# Reading a minibinder's interface with a tail assembly chaperone

We start with a 73-residue helical minibinder set against its target, a tail assembly chaperone.

Target: MSFEKMKVDELRQIADDFAVDIDPKDNKQVVISKLVENGVTWDYYQKQLGEAEENPAPIVAPTPSFDEPAETEEETPVLLRMTRANPTFEVRGARFTRDNPYAIVKERDADFIIENYEGFRIASPREVKEFYS

Starting design: SEEELRKLLRFVEELYEEAERIVASRPASAEAEAFFYQMAYFYRKARRQSGEDRRQFLMFALAYYRRFMKLVQ

Modelled complex:
Amino acid sequence: MSFEKMKVDELRQIADDFAVDIDPKDNKQVVISKLVENGVTWDYYQKQLGEAEENPAPIVAPTPSFDEPAETEEETPVLLRMTRANPTFEVRGARFTRDNPYAIVKERDADFIIENYEGFRIASPREVKEFYS
Amino acid sequence: SEEELRKLLRFVEELYEEAERIVASRPASAEAEAFFYQMAYFYRKARRQSGEDRRQFLMFALAYYRRFMKLVQ
């Protein structure tokens, strides 16, 4: 399926969530084109929606510290999302659960986890917003 | 085209440097900092990629930048 199967109101909501500028007069095809041009492909969007629906539990997370300067790029923090259905998964000192499928990890650990395990990705803009809401 | 991709890379780089200066100059909320670090991740990935992968990562970086700027402006 594709964005063409969605209502234009739904597509405008997606654009707003990803901060993609849409003209109120843009028709459906123009909205779709702008989404794709801004990196919001159908494949990317499907990963955000389908996997989030399979893990409906509320997300409660501690507020991490991003104030400390990273000594290297590999030490900078990133918010990682587990999309696997595991009740619990631990790796590189991070703990993910079905009820809290998020962890803040160093970039190097995020790269390792994403490269070596399926079902992990950098949290989307929507997921970051939900994490801190 | 390659020229468009180079322009996009430079554009995102300038936005990243602006965002970096903002974070360094004043306190930002944990949410704003999270958007900045997610942007930085994809920008760094884009620098190590080429072609369509680079373009995709740069567009992801822009999405986080837009959210970051909404929070700090």

The binder's second helix runs from target Y132, past V128 and the strand residues V78 and I122, to the acidic E107 and D111. Its third helix lies against target D17, N38, Y44 and P125.

Every structure and outcome here is a computer's prediction, not a laboratory measurement. Each design is built on and compared with the baseline, the best design so far, and mutations always refer to the binder.

## 1. E31→Q/F35→S

How would E31→Q/F35→S change the interaction with the target?

Result: It is predicted to weaken it greatly. Binder F35 rests on target P125 and V128, whereas serine only grazes V128. Q31 keeps target Y132 and adds K129. Lost nonpolar packing is a plausible cause, though neither mutation is tested alone.

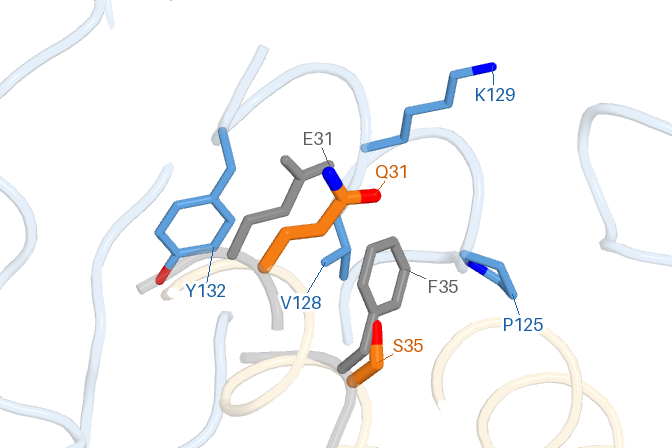
E31→Q/F35→S, with old side chains gray, new ones orange, and target P125, V128, K129 and Y132 blue. These views use one predicted model apiece and draw its polar contacts as dashes; the text follows the consensus of the predictions, so the two can differ.

## 2. Y37→A/A63→L

With Y37→A/A63→L, is binding tightened or loosened?

Result: Loosened, by the look of the prediction. Alanine at 37 keeps target F66 but gives up T76 and P77. The larger L63 settles against target F18, apparently without making up for the missing ring.

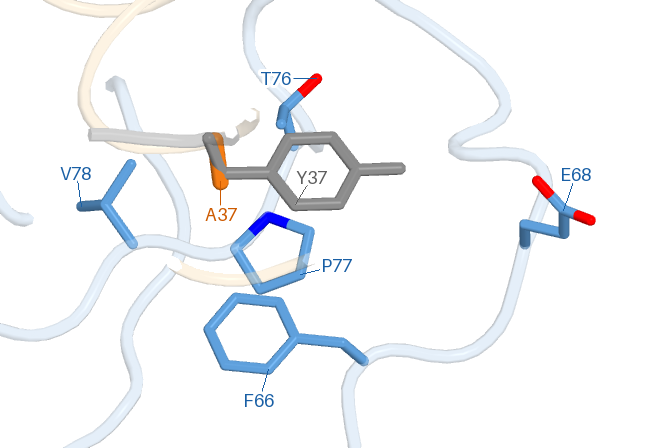
Y37→A beside target F66, T76 and P77.

## 3. E31→R/R66→Y

Would you expect E31→R/R66→Y to loosen the binder's hold?

Result: Yes, the predicted hold loosens sharply. In the baseline, E31 touches target Y132, while R66 touches target A19 and hydrogen-bonds to target N38. The variant cannot be placed reliably, so there are no new contacts to explain the loss.

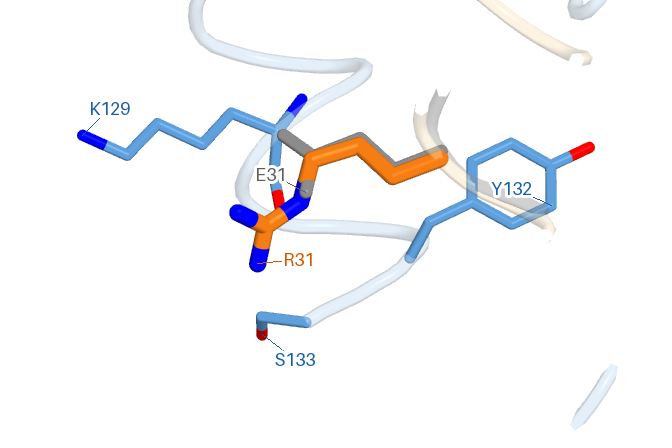
E31→R near target K129, Y132 and S133.

## 4. R67→E

For binding, is R67→E an upgrade or a downgrade?

Result: A predicted upgrade, and the new baseline. Arginine forms a salt bridge with target D17 and bonds to the nearby backbone, but sits close to the positive target K129. Glutamate trades those contacts for a salt bridge with K129, and binder Q56 and F60 gain packing on target G39. Turning repulsion into attraction probably explains the gain.

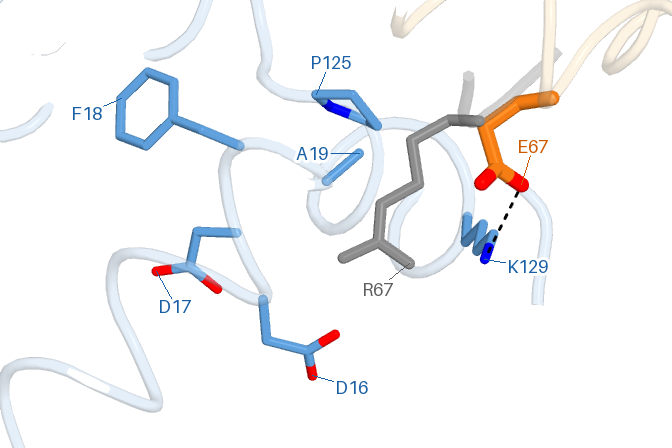
R67→E among target D16, D17 and K129.

## 5. Y37→H

How would Y37→H change the interaction?

Result: It likely wouldn't change predicted binding, so Y37 stays. Histidine's smaller ring still lies on target T76 and P77. It adds a hydrogen bond to the P77 backbone, with no evident benefit.

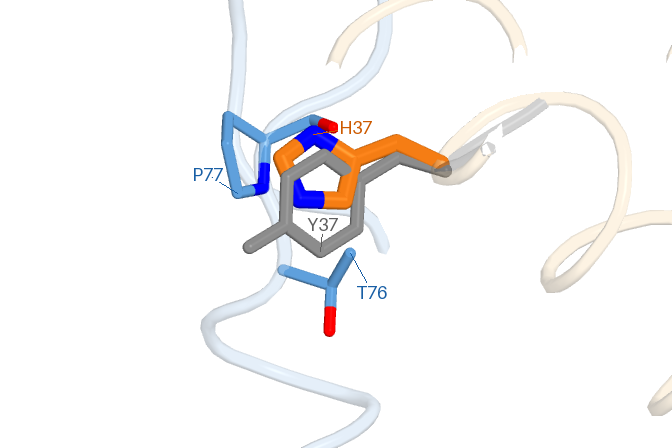
Y37→H beside target T76 and P77, with the old binder overlaid on the new pose.

## 6. F35→V/F60→T

Does F35→V/F60→T tighten or loosen binding?

Result: It loosens it, as modelled. Of target P125, V128 and K129, valine retains only V128. Threonine loses F60's packing on target F18, G39, V40 and Y44, and binder E67's salt bridge also goes. Any of these losses could contribute.

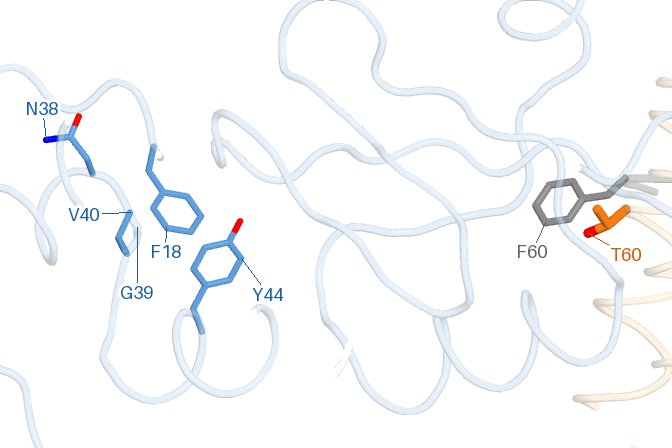
F60→T near target F18, G39, V40 and Y44.

## 7. E14→D/F60→I

Would you expect E14→D/F60→I to loosen the hold?

Result: No, the computed hold is about the same, and the baseline stands. Position 14 has no lasting target contact with either side chain. Isoleucine merely brushes target G39, suggesting that F60's broad packing matters less than it appears to.

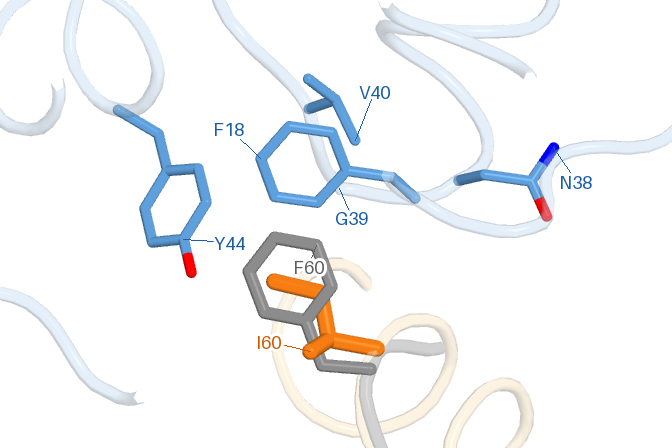
F60→I facing target F18, G39, V40 and Y44.

## 8. E31→W/Y41→F

Is E31→W/Y41→F an upgrade or a downgrade?

Result: A large predicted downgrade. Phenylalanine keeps Y41's packing on target V78, E107, D111 and I122, but lacks the hydroxyl that bonds to D111. Tryptophan puts its bulk against target K129 and Y132. The missing bond, the added bulk or both could be responsible.

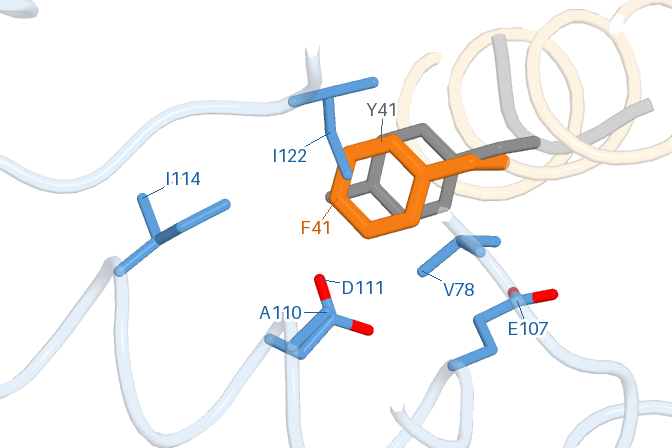
Y41→F among target V78, E107, D111 and I122.

## 9. E31→V/F35→Q

What would E31→V/F35→Q do to the interaction?

Result: Likely little, by the prediction, and neither mutation is kept. V31 touches target K129 and Y132. Q35 still reaches target P125 and V128, and hydrogen-bonds to the P125 backbone. Serine and valine both lose P125, so reach may matter more than aromaticity at 35.

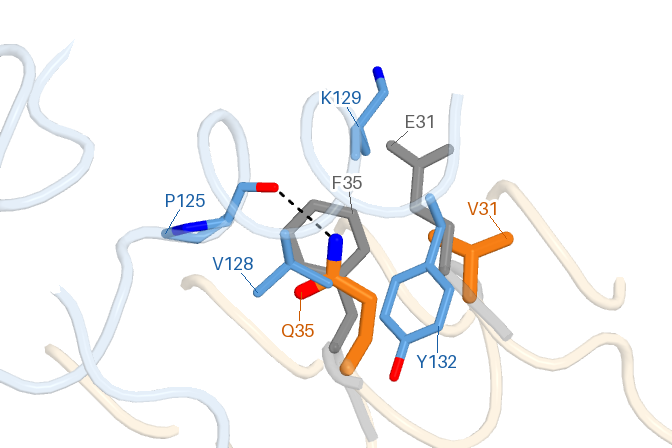
E31→V/F35→Q against target P125, V128, K129 and Y132.

## 10. P27→N

With P27→N, is binding tightened or loosened?

Result: Seemingly neither in the model, so proline stays. Neither residue makes steady contact with the target from this binder loop.

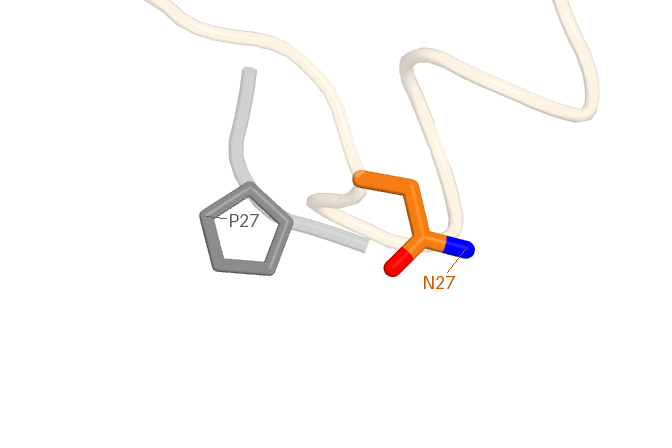
P27→N, with the old binder overlaid on the new pose and no target residue near enough to draw.

## 11. A34→W

Would you expect A34→W to loosen the hold?

Result: Yes, the predicted hold is far looser. Alanine's methyl group sits against target Y132, and tryptophan leaves no trustworthy bound arrangement. The likely reading is that a large ring has no room here.

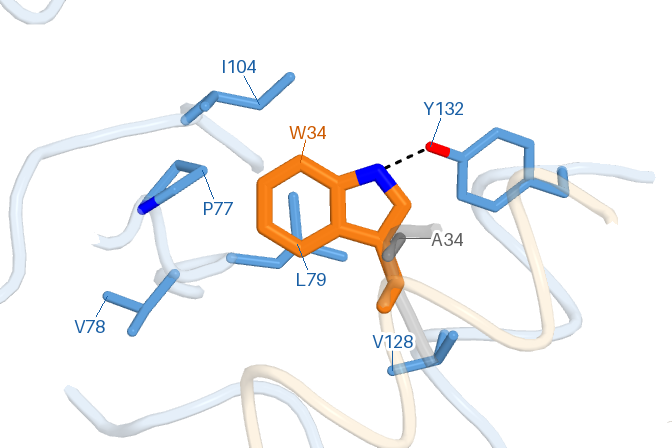
A34→W amid target P77, L79, V128 and Y132.

## 12. Y37→L/Q38→N

For binding, is Y37→L/Q38→N a step up or down?

Result: A step down, as computed. Leucine keeps target P77 but loses T76. Binder Q38 bonds to the backbones of target L79 and A123; the shorter asparagine here keeps only the A123 bond and stops packing on V78 and L79. Either mutation could carry the cost.

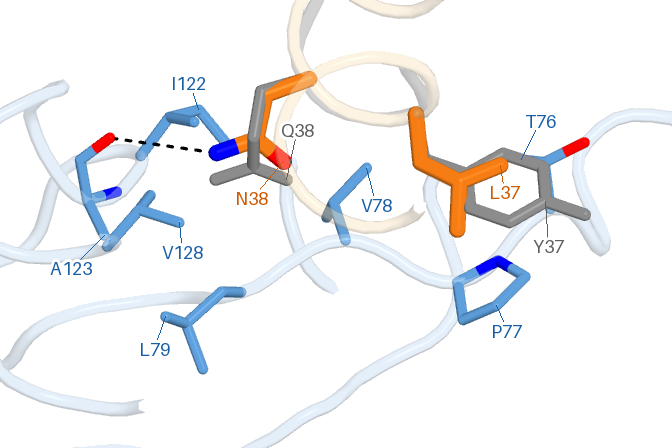
Y37→L/Q38→N beside target T76, P77, L79 and A123.

## 13. F60→N

How would F60→N change the interaction?

Result: Predicted binding hardly changes, and F60 stays. Asparagine gives up all of the ring's steady contacts, so that packing seems dispensable. This points toward F35→V in design 6, although threonine at 60 is never tested alone.

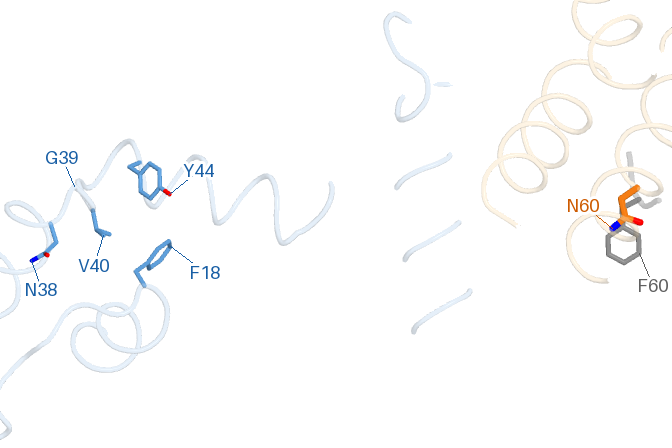
F60→N opposite target F18, G39, V40 and Y44.

## 14. Y41→H/R55→N

With Y41→H/R55→N, is binding tightened or loosened?

Result: Loosened, going by the prediction. Histidine hydrogen-bonds to target E107 and leaves D111, while N55 loses arginine's bond to the target E37 backbone. As in design 8, losing the D111 bond accompanies a decline, but a second mutation again clouds the cause.

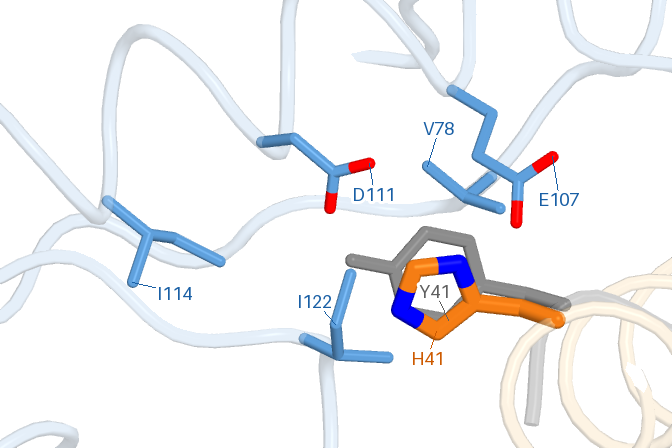
Y41→H among target V78, E107, D111 and I122.

## 15. E3→R/Q38→N

Would you expect E3→R/Q38→N to loosen the hold?

Result: No, the predicted hold tightens, and both mutations join the baseline. Position 3 has no steady target contact before or after. Binder N38, now next to Y37, keeps both backbone bonds to target L79 and A123, unlike in design 12. It still touches target I122 but packs less than glutamine, so the contacts do not explain the gain, and neither mutation can claim it alone.

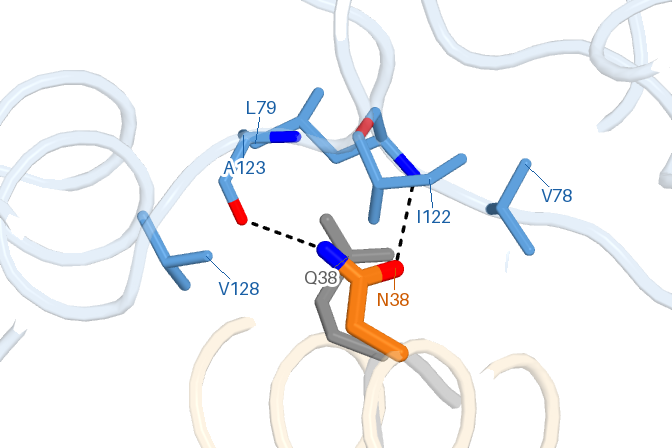
Q38→N beside target L79, I122 and A123.

## 16. A34→K/R44→M

Is A34→K/R44→M an upgrade or a downgrade?

Result: A steep predicted downgrade, with no reliable placement of the binder. Baseline R44 touches target E73, hydrogen-bonds to T76 and pairs with E107, a salt bridge methionine cannot make. Lysine may also crowd the site by target Y132, as tryptophan seems to.

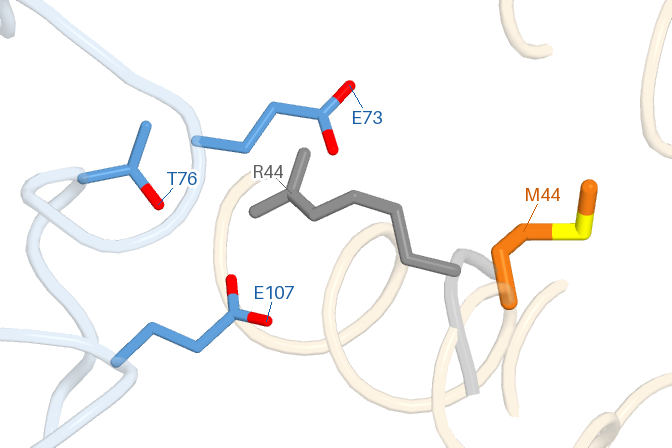
R44→M near target E73, T76 and E107, with the variant overlaid on the earlier design's pose.

## 17. Y37→H

How would Y37→H change the interaction on the present baseline?

Result: It is predicted to weaken it, so Y37 stays. Histidine again keeps target T76 and P77 and adds the backbone bond, while binder R55 and Q56 lose their bonds to the target backbone. The local contacts do not explain the difference from design 5; the effect seems to depend on the surrounding sequence.

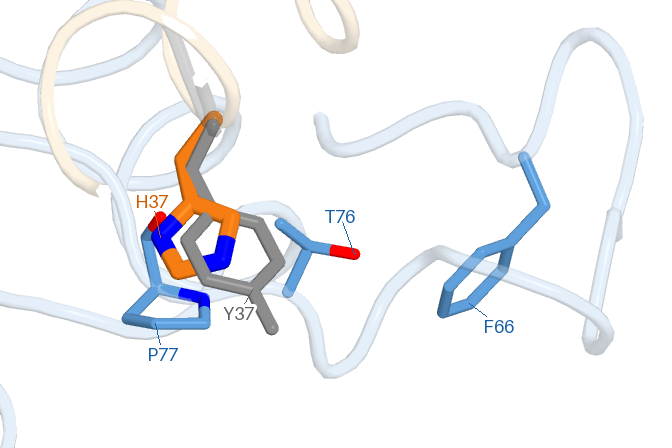
Y37→H beside target F66, T76 and P77.

## What the target favors

Design 15 is the best overall, carrying E3→R/Q38→N/R67→E, and is predicted to bind far better than the start.

Final design: SERELRKLLRFVEELYEEAERIVASRPASAEAEAFFYNMAYFYRKARRQSGEDRRQFLMFALAYYREFMKLVQ

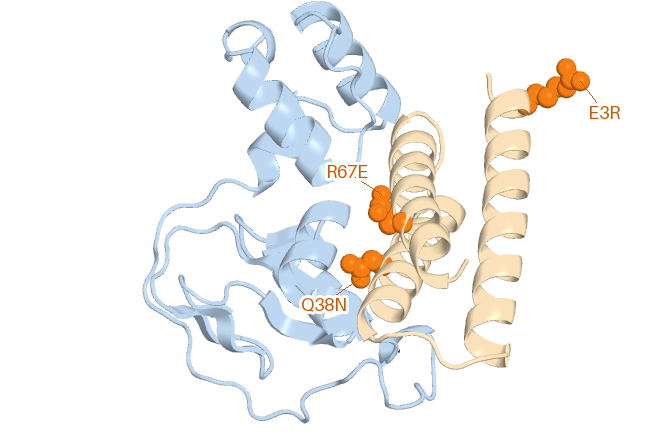
The final complex, with the target pale blue, the binder pale orange and the side chains changed from the start as orange spheres.

The predictions favor a closely fitted second helix. That means a small residue at 34, a side chain at 35 long enough to reach target P125 and V128, tyrosine at 37, and an amide at 38 that bonds to the backbones of both target L79 and A123. Facing target D111 and E107, they favor keeping Y41's hydroxyl and R44's positive charge, though that evidence comes from paired mutations.

On the third helix, they favor an acidic residue at 67 opposite target K129. Position 60 tolerates some change, as does loop position 27. They argue against bulk at 34, short side chains at 35 or 37, a positive charge at 67, and removing the polar partners of the target's acidic patch.